Mutating an antibody Fv against immunity protein 8 from Umezawaea

The target is immunity protein 8 of a polymorphic toxin system from Umezawaea, possibly just one domain of it.

Target sequence: MEASLFALVSVDDELAVFAYGMEIADGDKTDVVIYRRDPESRKTMFGLHESVARAVRFCSRHAQVKVLWLEDELDQRAEPA

Starting Fv: VH: EVQLVESGGGLVQPGGSLRLSCAASGFTFSGHYMSWVRQAPGKGLEWVSVIRNSRNIYYADSVKGRFTISRHNSKNTLYLQMNSLRAEDTAVYYCARSDFVIDVWGQGTTVTVSS VL: DIVMTQSPSFLSASVGDRVTITCRASQGVIEDNIAWYQQKPGKAPKLLIYALDLLESGVPSRFSGSGSGTEFTLTISSLQPEDFATYYCQQLGPHRRLTFGQGTKLEIK

Modelled complex:
């Protein structure tokens, strides 16, 4: 089982983070968890999706987004400099 | 402007080796899955390999053991090392940004494997 | 691996026609991992549709995608002269393995 962190960012500005997510791969099965906190209302929203594409589809109702995969600290420690 | 520019294609004999490069610009290269996709003359598209990092590298069965995908993130460059080349490896090779779909394609570089 | 089979392999139609291209998966796939590409001779492919039915930016609204289970379609509601191309479906499997259909060449009468 492997987890990969990502951000959903604006297609126009990679610094504009819409949401954070995690893709969890376990054999042939994939789950995607999305976290978003509305900066105005401060409501926390979680989503569970069967794929990154589904998560992007869900978010496309609100903003045009793209995926930016994030390096985690464990991957950095496992790779030689 | 997002761009992918392949280079390193050419004519090579069967059993030979060739290294392809892909220069990326206009986006955060390190934050994306990158693929090689090939197309033999007059044929369809065939996925070859994908990389995100050292733990997320996958190959098509037809090239596993002969091809090695790699990247150098500070140089914004994707590589494909092709060894033990065969005639059926003759194709145009495309560099592709491929997080869940291919939304950016390069123009391709041509590899011809022939005696 | 999942095999994607397109039909028809060749299609000839007139400007203004409604055109449908079918892609069938050899087993069930995640529907939102289905995409469609257009390729004109001598050019790299271009993304048309992702996540089953979402249009890529700049793609005309005459293109649409649909399907479920193992059968997926690309529809062009009113064929235009610039739609002369080869079309590929694609699915994304486990471990980021991409699989393309064999292609459908669309010719305009």
């Amino acid at each position: 089982m492997e987890a990969s962190l990502f951000a959903l960012v604006s297609v126009d500005d990679e610094l504009a983070v819409f949401a954070y997510g995690m893709e969890i791969a376990d054999g042939d099965k994939t789950d995607v968890v999305i976290y978003r906190r509305d900066p105005e209302s401060r409501k926390t929203m979680f989503g569970l999706h069967e794929s990154v594409a589904r998560a992007v589809r869900f978010c496309s109702r609100h903003a045009q987004v793209k995926v930016l995969w994030l390096e985690d600290e464990l991957d950095q420690r496992a790779e030689p400099a | 402007e997002v761009q992918l520019v392949e280079s390193g294609g050419g004519l090579v004999q069967p059993g030979g080796s060739l290294r392809l490069s892909c220069a990326a610009s206009g986006f955060t290269f390190s934050g994306h899955y990158m693929s090689w996709v090939r197309q033999a003359p007059g044929k369809g598209l065939e996925w070859v390999s994908v990389i995100r990092n050292s733990r997320n590298i996958y190959y098509a069965d037809s090239v596993k053991g002969r091809f090695t995908i790699s990247r150098h993130n500070s140089k914004n460059t994707l590589y494909l090392q092709m060894n033990s080349l065969r005639a059926e490896d003759t194709a145009v090779y495309y560099c592709a940004r491929s997080d869940f779909v291919i939304d950016v394609w390069g123009q391709g570089t041509t590899v011809t494997v022939s005696s | 691996d999942i095999v994607m089979t397109q039909s028809p392999s060749f299609l000839s139609a007139s400007v203004g026609d409604r055109v449908t291209i079918t892609c069938r998966a050899s087993q069930g796939v995640i529907e939102d991992n289905i995409a469609w590409y257009q390729q004109k001779p001598g050019k790299a492919p271009k993304l048309l549709i992702y996540a089953l039915d979402l249009l890529e930016s700049g793609v005309p609204s005459r293109f649409s995608g649909s399907g479920s289970g193992t059968e997926f379609t690309l529809t062009i509601s009113s064929l235009q002269p610039e739609d002369f191309a080869t079309y590929y479906c694609q699915q994304l499997g486990p471990h980021r393995r991409l699989t393309f259909g064999q292609g459908t060449k669309l010719e305009i009468k």

Every structure here is predicted, and each effect comes from comparing modelled interfaces rather than from measurement. Heavy and light chain residues carry H: and L:, numbered sequentially along each chain, and target residues have no prefix.

In the starting design, the heavy chain lies along the target strand running from Lys66 to Trp69. H:Tyr33, H:Arg52 and L:Arg96 gather around Trp69, while H:Phe100 sits against Val52, Ala53, Val56 and Val67. The light chain faces a helix, where L:Asp32 and L:Asp53 pair with arginines. Each trial is compared with the parent sequence, meaning the best design so far.

Trial 1. H:S54N changes a CDR-H2 serine with no stable target contact. The modelled interaction is essentially unchanged, so the serine stays. Asparagine only grazes Asp75 and Ala78, probably too lightly to matter.

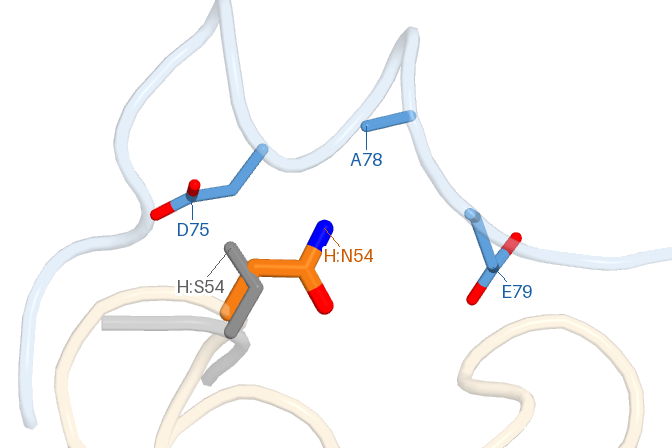
H:S54N near Asp75, Ala78 and Glu79, with the old side chain gray, the new one orange and target residues blue. Here and below, any dashes link polar atoms that lie close in one sampled model; the text goes by what most predictions agree on, which may be fewer bonds.

Trial 2. L:A51D replaces a CDR-L2 alanine whose backbone hydrogen-bonds to Arg57. The mutant is expected to be a far weaker binder and is dropped. It cannot be placed reliably on the target, so there are no contacts to explain why. Despite the nearby arginine, the site may lack room for a carboxylate.

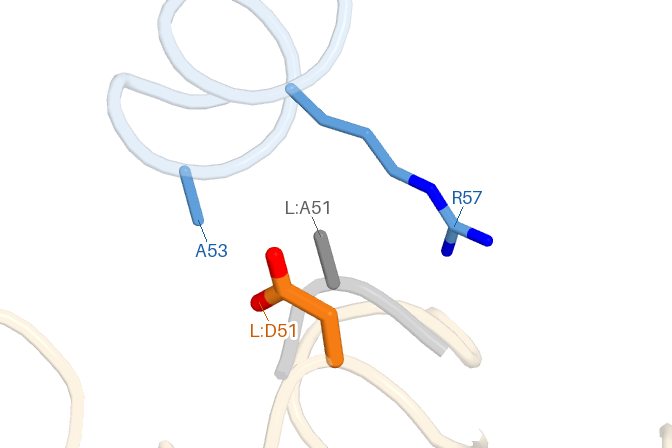
L:A51D beside Ala53 and Arg57.

Trial 3. H:S30T adds a methyl group to a CDR-H1 serine that brushes Glu71. Predicted binding stays about level, and the parent sequence stands. Threonine skims Trp69 and Glu71, which suggests a peripheral position.

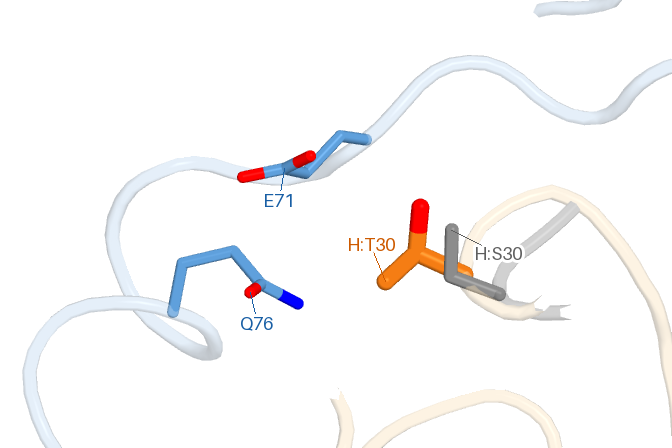
H:S30T with Glu71 and Gln76.

Trial 4. H:T28I alters a CDR-H1 threonine that rests on Leu68 and hydrogen-bonds to Glu14 through both backbone and side chain. The modelled interaction gets stronger, and this becomes the parent sequence. Isoleucine keeps the backbone bond and lies against both residues, while H:His32 gains a hydrogen bond to Glu14. The extra nonpolar surface likely pays off because the histidine takes over the hydroxyl's job.

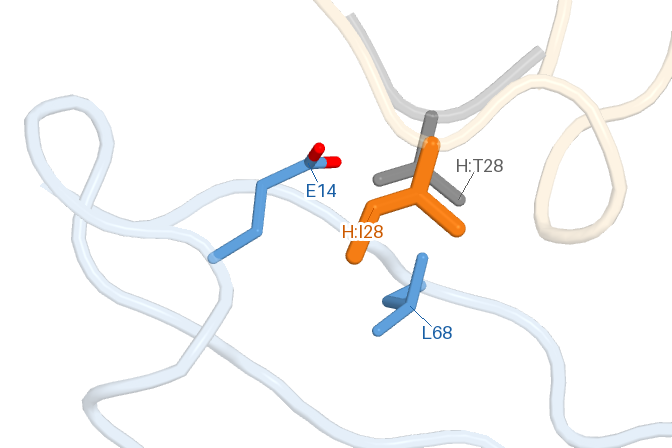
H:T28I against Glu14 and Leu68.

Trial 5. L:Y50Q swaps a framework tyrosine that only just reaches Gln64. The result is expected to be a weaker binder and is not kept. Glutamine finds no lasting partner, and L:Ile30 and L:Asp32 lose their packing on Glu50 and Ala53, respectively. The ring may help position CDR-L1.

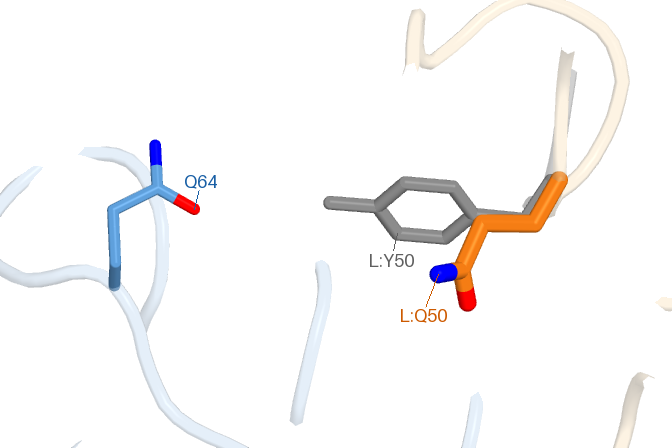
L:Y50Q near Gln64.

Trial 6. H:F27L and H:I28H come together in CDR-H1, where the phenylalanine grazes Glu14 and the isoleucine contacts Glu14 and Leu68. The modelled interaction gets weaker, so both are discarded. H:Leu27 still grazes Glu14, but H:His28 retains only Leu68, and H:His32 loses its bond to Glu14. Either mutation could be loosening the loop's hold on that glutamate.

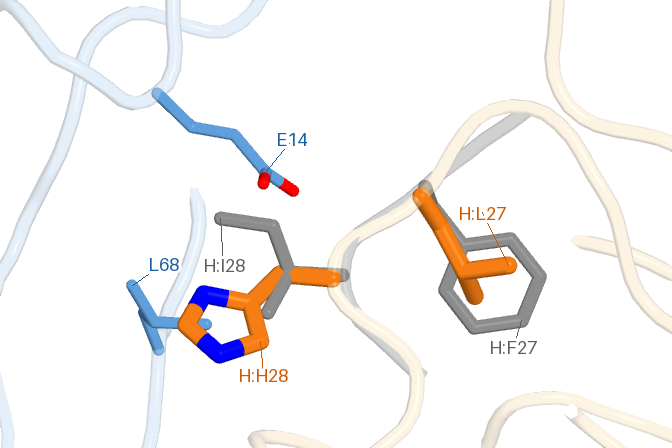
H:I28H and H:F27L with Glu14 and Leu68.

Trial 7. H:H32Y and H:R52F change two CDRs. The histidine contacts Glu14 and Leu68, while the arginine bonds to Ser4, lies on Trp69 and forms a salt bridge with Glu71. This pair is expected to be a much weaker binder and is set aside. H:Tyr32 adds a hydrogen bond to Lys66, but H:Phe52 can only pack on Trp69 and Glu71, and H:Asn56 releases Glu2. Losing the arginine's polar links is a plausible cause, though neither mutation is tested alone.

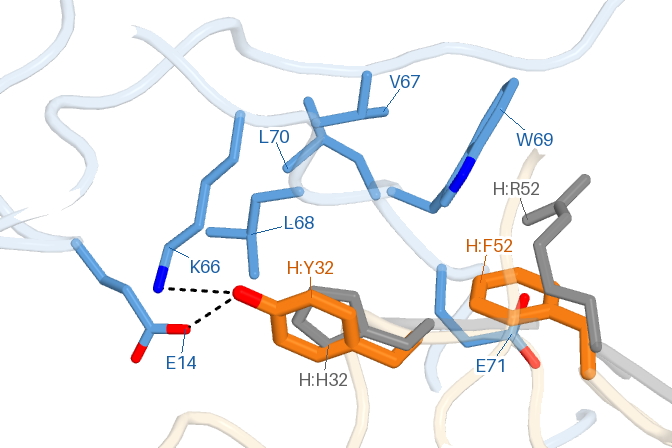
H:H32Y and H:R52F with Glu14 and the stretch from Lys66 to Glu71.

Trial 8. H:R97S and H:D99M remove two CDR-H3 charges: an arginine close to the similarly charged Lys66, and an aspartate hydrogen-bonded to Trp69. The modelled interaction gets much weaker, and neither is retained. Serine has no steady contact, and methionine lies on Lys66 and Val67 without the Trp69 bond. CDR-H2 also loses its bonds to Ser4 and Glu2. Any relief from repulsion seems outweighed by the disturbed polar network.

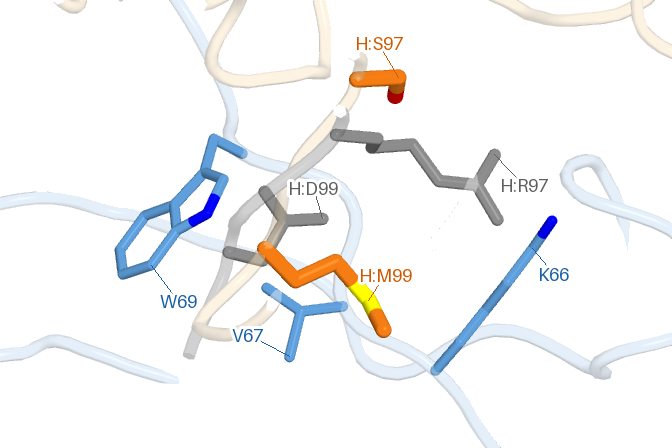
H:D99M and H:R97S with Lys66, Val67 and Trp69.

Trial 9. H:G31E puts a side chain on the CDR-H1 glycine that hydrogen-bonds to Trp69, backbone to backbone. Predicted binding falls sharply, so glycine stays. No dependable bound arrangement emerges. Such a close backbone approach probably leaves little space for glutamate, and Glu71 may repel it.

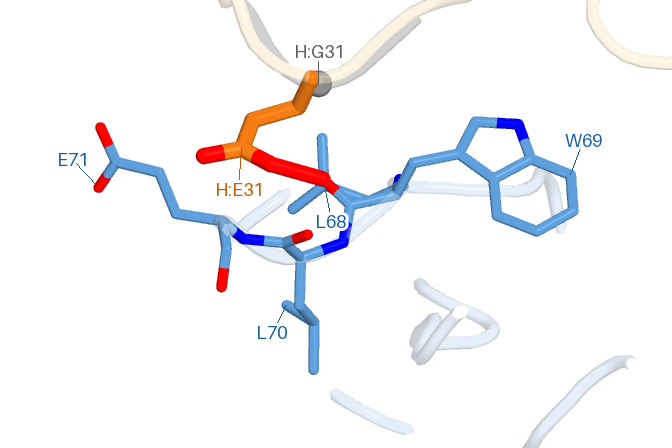
H:G31E beside Leu68, Trp69, Leu70 and Glu71.

Trial 10. L:L54V shortens a CDR-L2 leucine resting on Arg57. The modelled interaction holds about steady, and leucine is retained. Valine still reaches Arg57, so the smaller group seems sufficient, although L:Ala51 loses its bond to that arginine and L:Ile30 leaves Glu50.

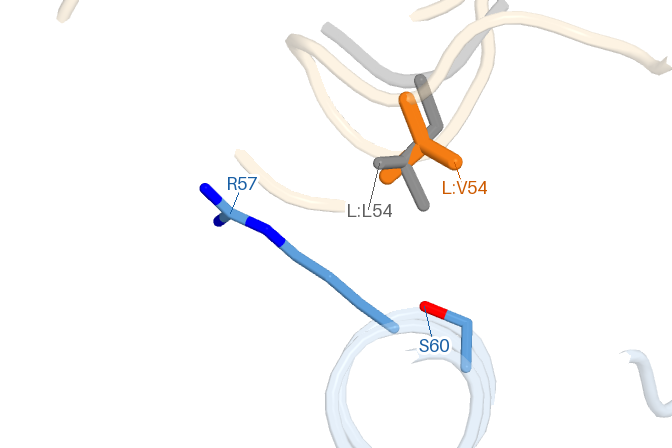
L:L54V with Arg57 and Ser60.

Trial 11. L:D32E lengthens a CDR-L1 aspartate that touches Ala53 and forms salt bridges with Arg54 and Arg57, but sits near the acidic Glu50. The mutant is expected to be a stronger binder and becomes the parent sequence. Glutamate keeps both bridges, adds packing on Arg57 and is clear of Glu50. L:Glu31 now pairs with Arg57 and L:Asn33 bonds to Ser51, while the L:Ala51 backbone bond goes. The extra methylene likely places the charge better.

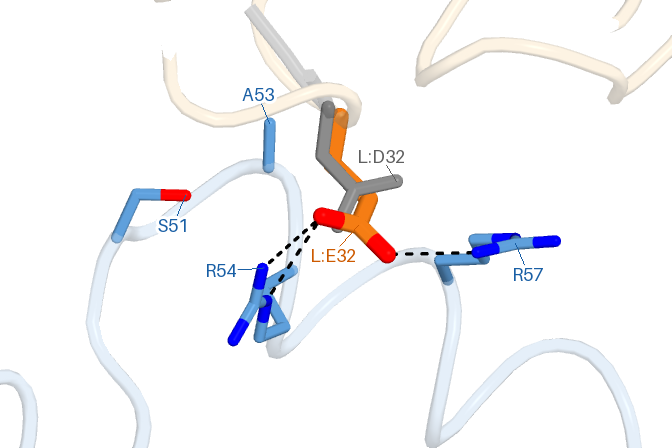
L:D32E with Ser51, Ala53, Arg54 and Arg57.

Trial 12. H:H32I and L:L54W replace the histidine on Glu14 and Leu68 and the leucine on Arg57 and Ser60. The modelled interaction gets far weaker, and the pair is dropped. The complex is too uncertain to read contacts from. Isoleucine cannot make the histidine's hydrogen bond and tryptophan may crowd the helix, but their effects cannot be separated.

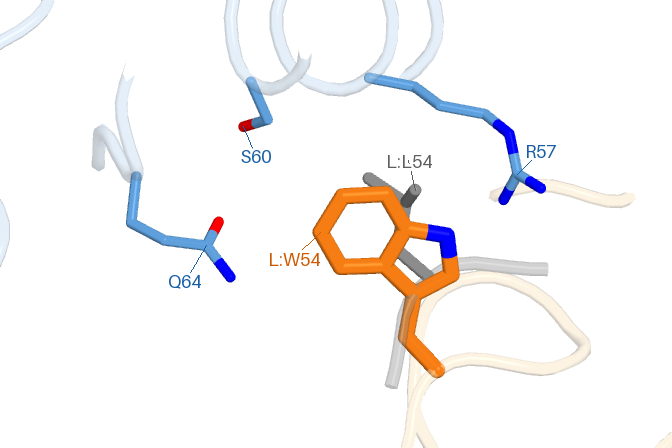
L:L54W near Arg57, Ser60 and Gln64.

Trial 13. L:I30E puts a charge where CDR-L1 lies against Glu50 and Ser51. This design is expected to be a weaker binder, so isoleucine stays. The glutamate pairs with Arg54 but sits close to Glu50, and both L:Glu31 and L:Glu32 lose their bridges to Arg57. One new salt bridge apparently cannot cover those costs.

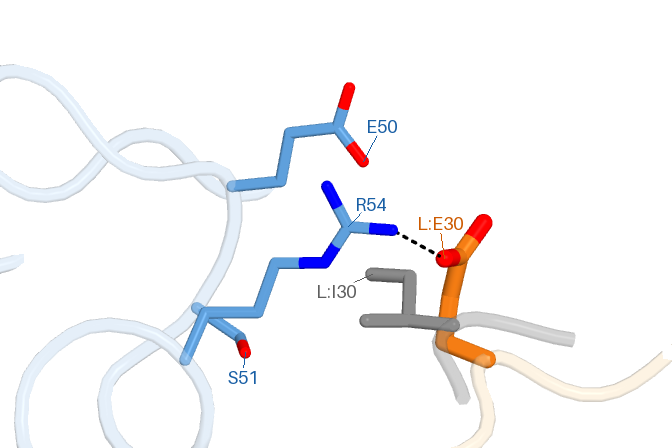
L:I30E among Glu50, Ser51 and Arg54.

Trial 14. H:Y33W and L:A51W enlarge a CDR-H1 tyrosine resting on Trp69 and an alanine now only brushing Ala53 and Arg57. The modelled interaction gets much weaker, and both are left behind. H:Trp33 still meets Trp69, and L:Trp51 contacts Ala53, Val56 and Arg57. However, H:Phe100 loses Ala53, and CDR-H2 loses side-chain bonds to Ser4 and Asp75. The added bulk may displace existing contacts.

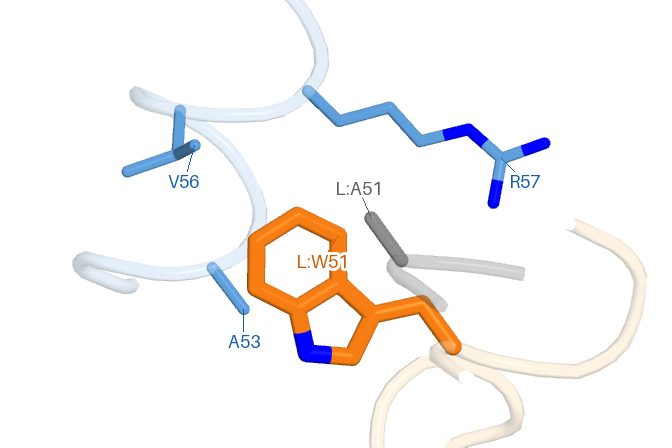
L:A51W with Ala53, Val56 and Arg57.

Trial 15. H:V101K and L:R96Y change a CDR-H3 valine with no steady contact and a CDR-L3 arginine that pairs with Glu23 and lies on Trp69. The combination is expected to be a stronger binder, and both join the parent sequence. Tyrosine hydrogen-bonds to Glu23 and packs on it and Trp69, while H:Phe100 picks up Val52. A ring with a polar tip plausibly suits this mixed surface. The lysine has no steady target contact, but an indirect contribution remains possible.

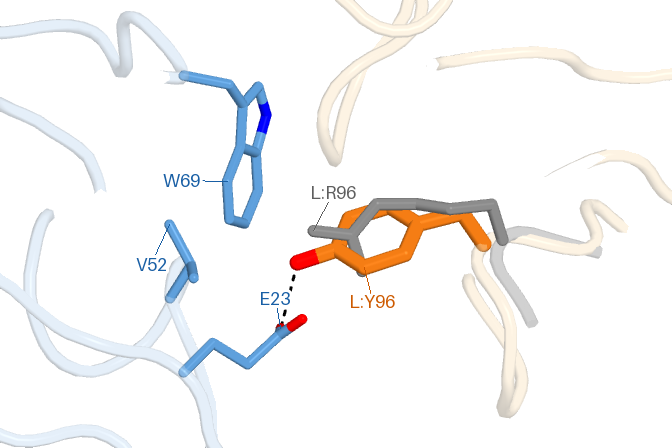
L:R96Y with Glu23, Val52 and Trp69.

Trial 16. H:F100W enlarges the CDR-H3 ring nestled among Val52, Ala53, Val56 and Val67. Predicted binding drops steeply, so phenylalanine stays. Tryptophan loses Val67, and CDR-L1 gives up contacts with Glu50, Ser51 and Arg57. The indole is probably too large to seat without shifting its neighbors.

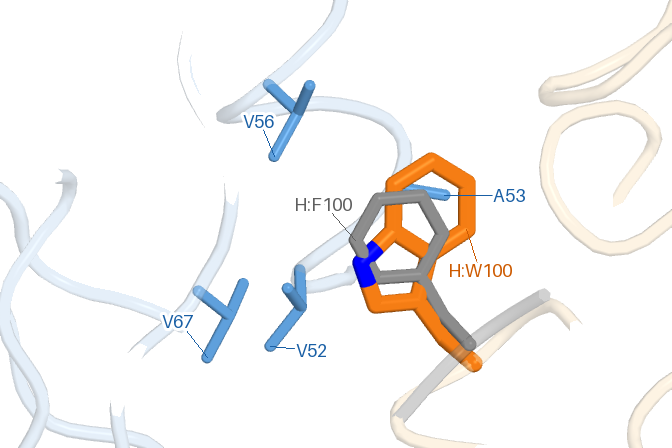
H:F100W against Val52, Ala53, Val56 and Val67.

Trial 17. H:I28R and L:L54F replace the isoleucine on Glu14 and Leu68 and the leucine on Arg57 and Ser60. The pair is expected to be a far weaker binder and is discarded. Phenylalanine keeps the leucine's contacts. Arginine keeps the backbone bond and Leu68 but forms no salt bridge with Glu14, and H:His32 loses both partners. That points toward CDR-H1, without clearing the light chain mutation.

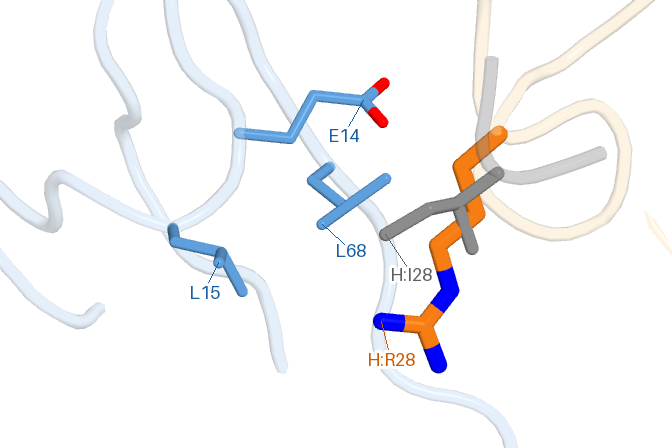
H:I28R near Glu14, Leu15 and Leu68.

The best design overall comes from trial 15 and carries H:T28I, H:V101K, L:D32E and L:R96Y. It is expected to be a much stronger binder than the start, and its interface is predicted with confidence.

Final Fv: VH: EVQLVESGGGLVQPGGSLRLSCAASGFIFSGHYMSWVRQAPGKGLEWVSVIRNSRNIYYADSVKGRFTISRHNSKNTLYLQMNSLRAEDTAVYYCARSDFKIDVWGQGTTVTVSS VL: DIVMTQSPSFLSASVGDRVTITCRASQGVIEENIAWYQQKPGKAPKLLIYALDLLESGVPSRFSGSGSGTEFTLTISSLQPEDFATYYCQQLGPHYRLTFGQGTKLEIK

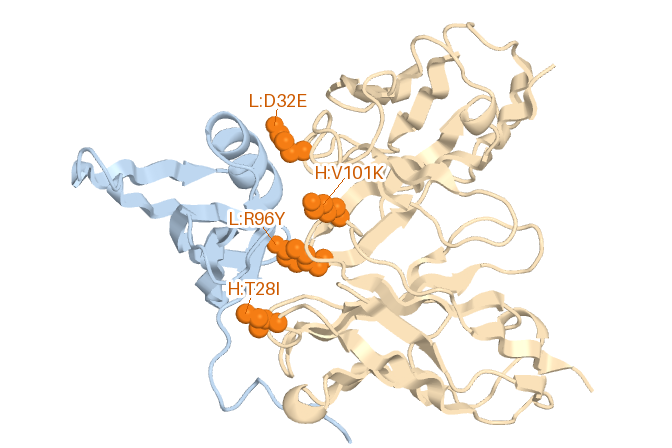
The whole final complex, with the target pale blue, the binder pale orange and side chains that differ from the start as orange spheres.

So what does this target want? Along the strand, the predictions favor a branched nonpolar side chain at H:28, a hydrogen-bonding partner for Glu14 at H:32 and glycine at H:31. Around Trp69, they favor retaining H:Tyr33, H:Arg52 and H:Asp99, with L:Tyr96 reaching Glu23, although these positions were only changed in pairs. The nonpolar patch between helix and strand suits phenylalanine at H:100.

On the helix, the predictions favor a long acidic side chain at L:32 for Arg54 and Arg57, a nonpolar one at L:30, alanine at L:51 and leucine or valine at L:54, supported by L:Tyr50. Avoid extra bulk in snug sites, an acid beside Glu50, and charges added simply because an opposite charge is nearby.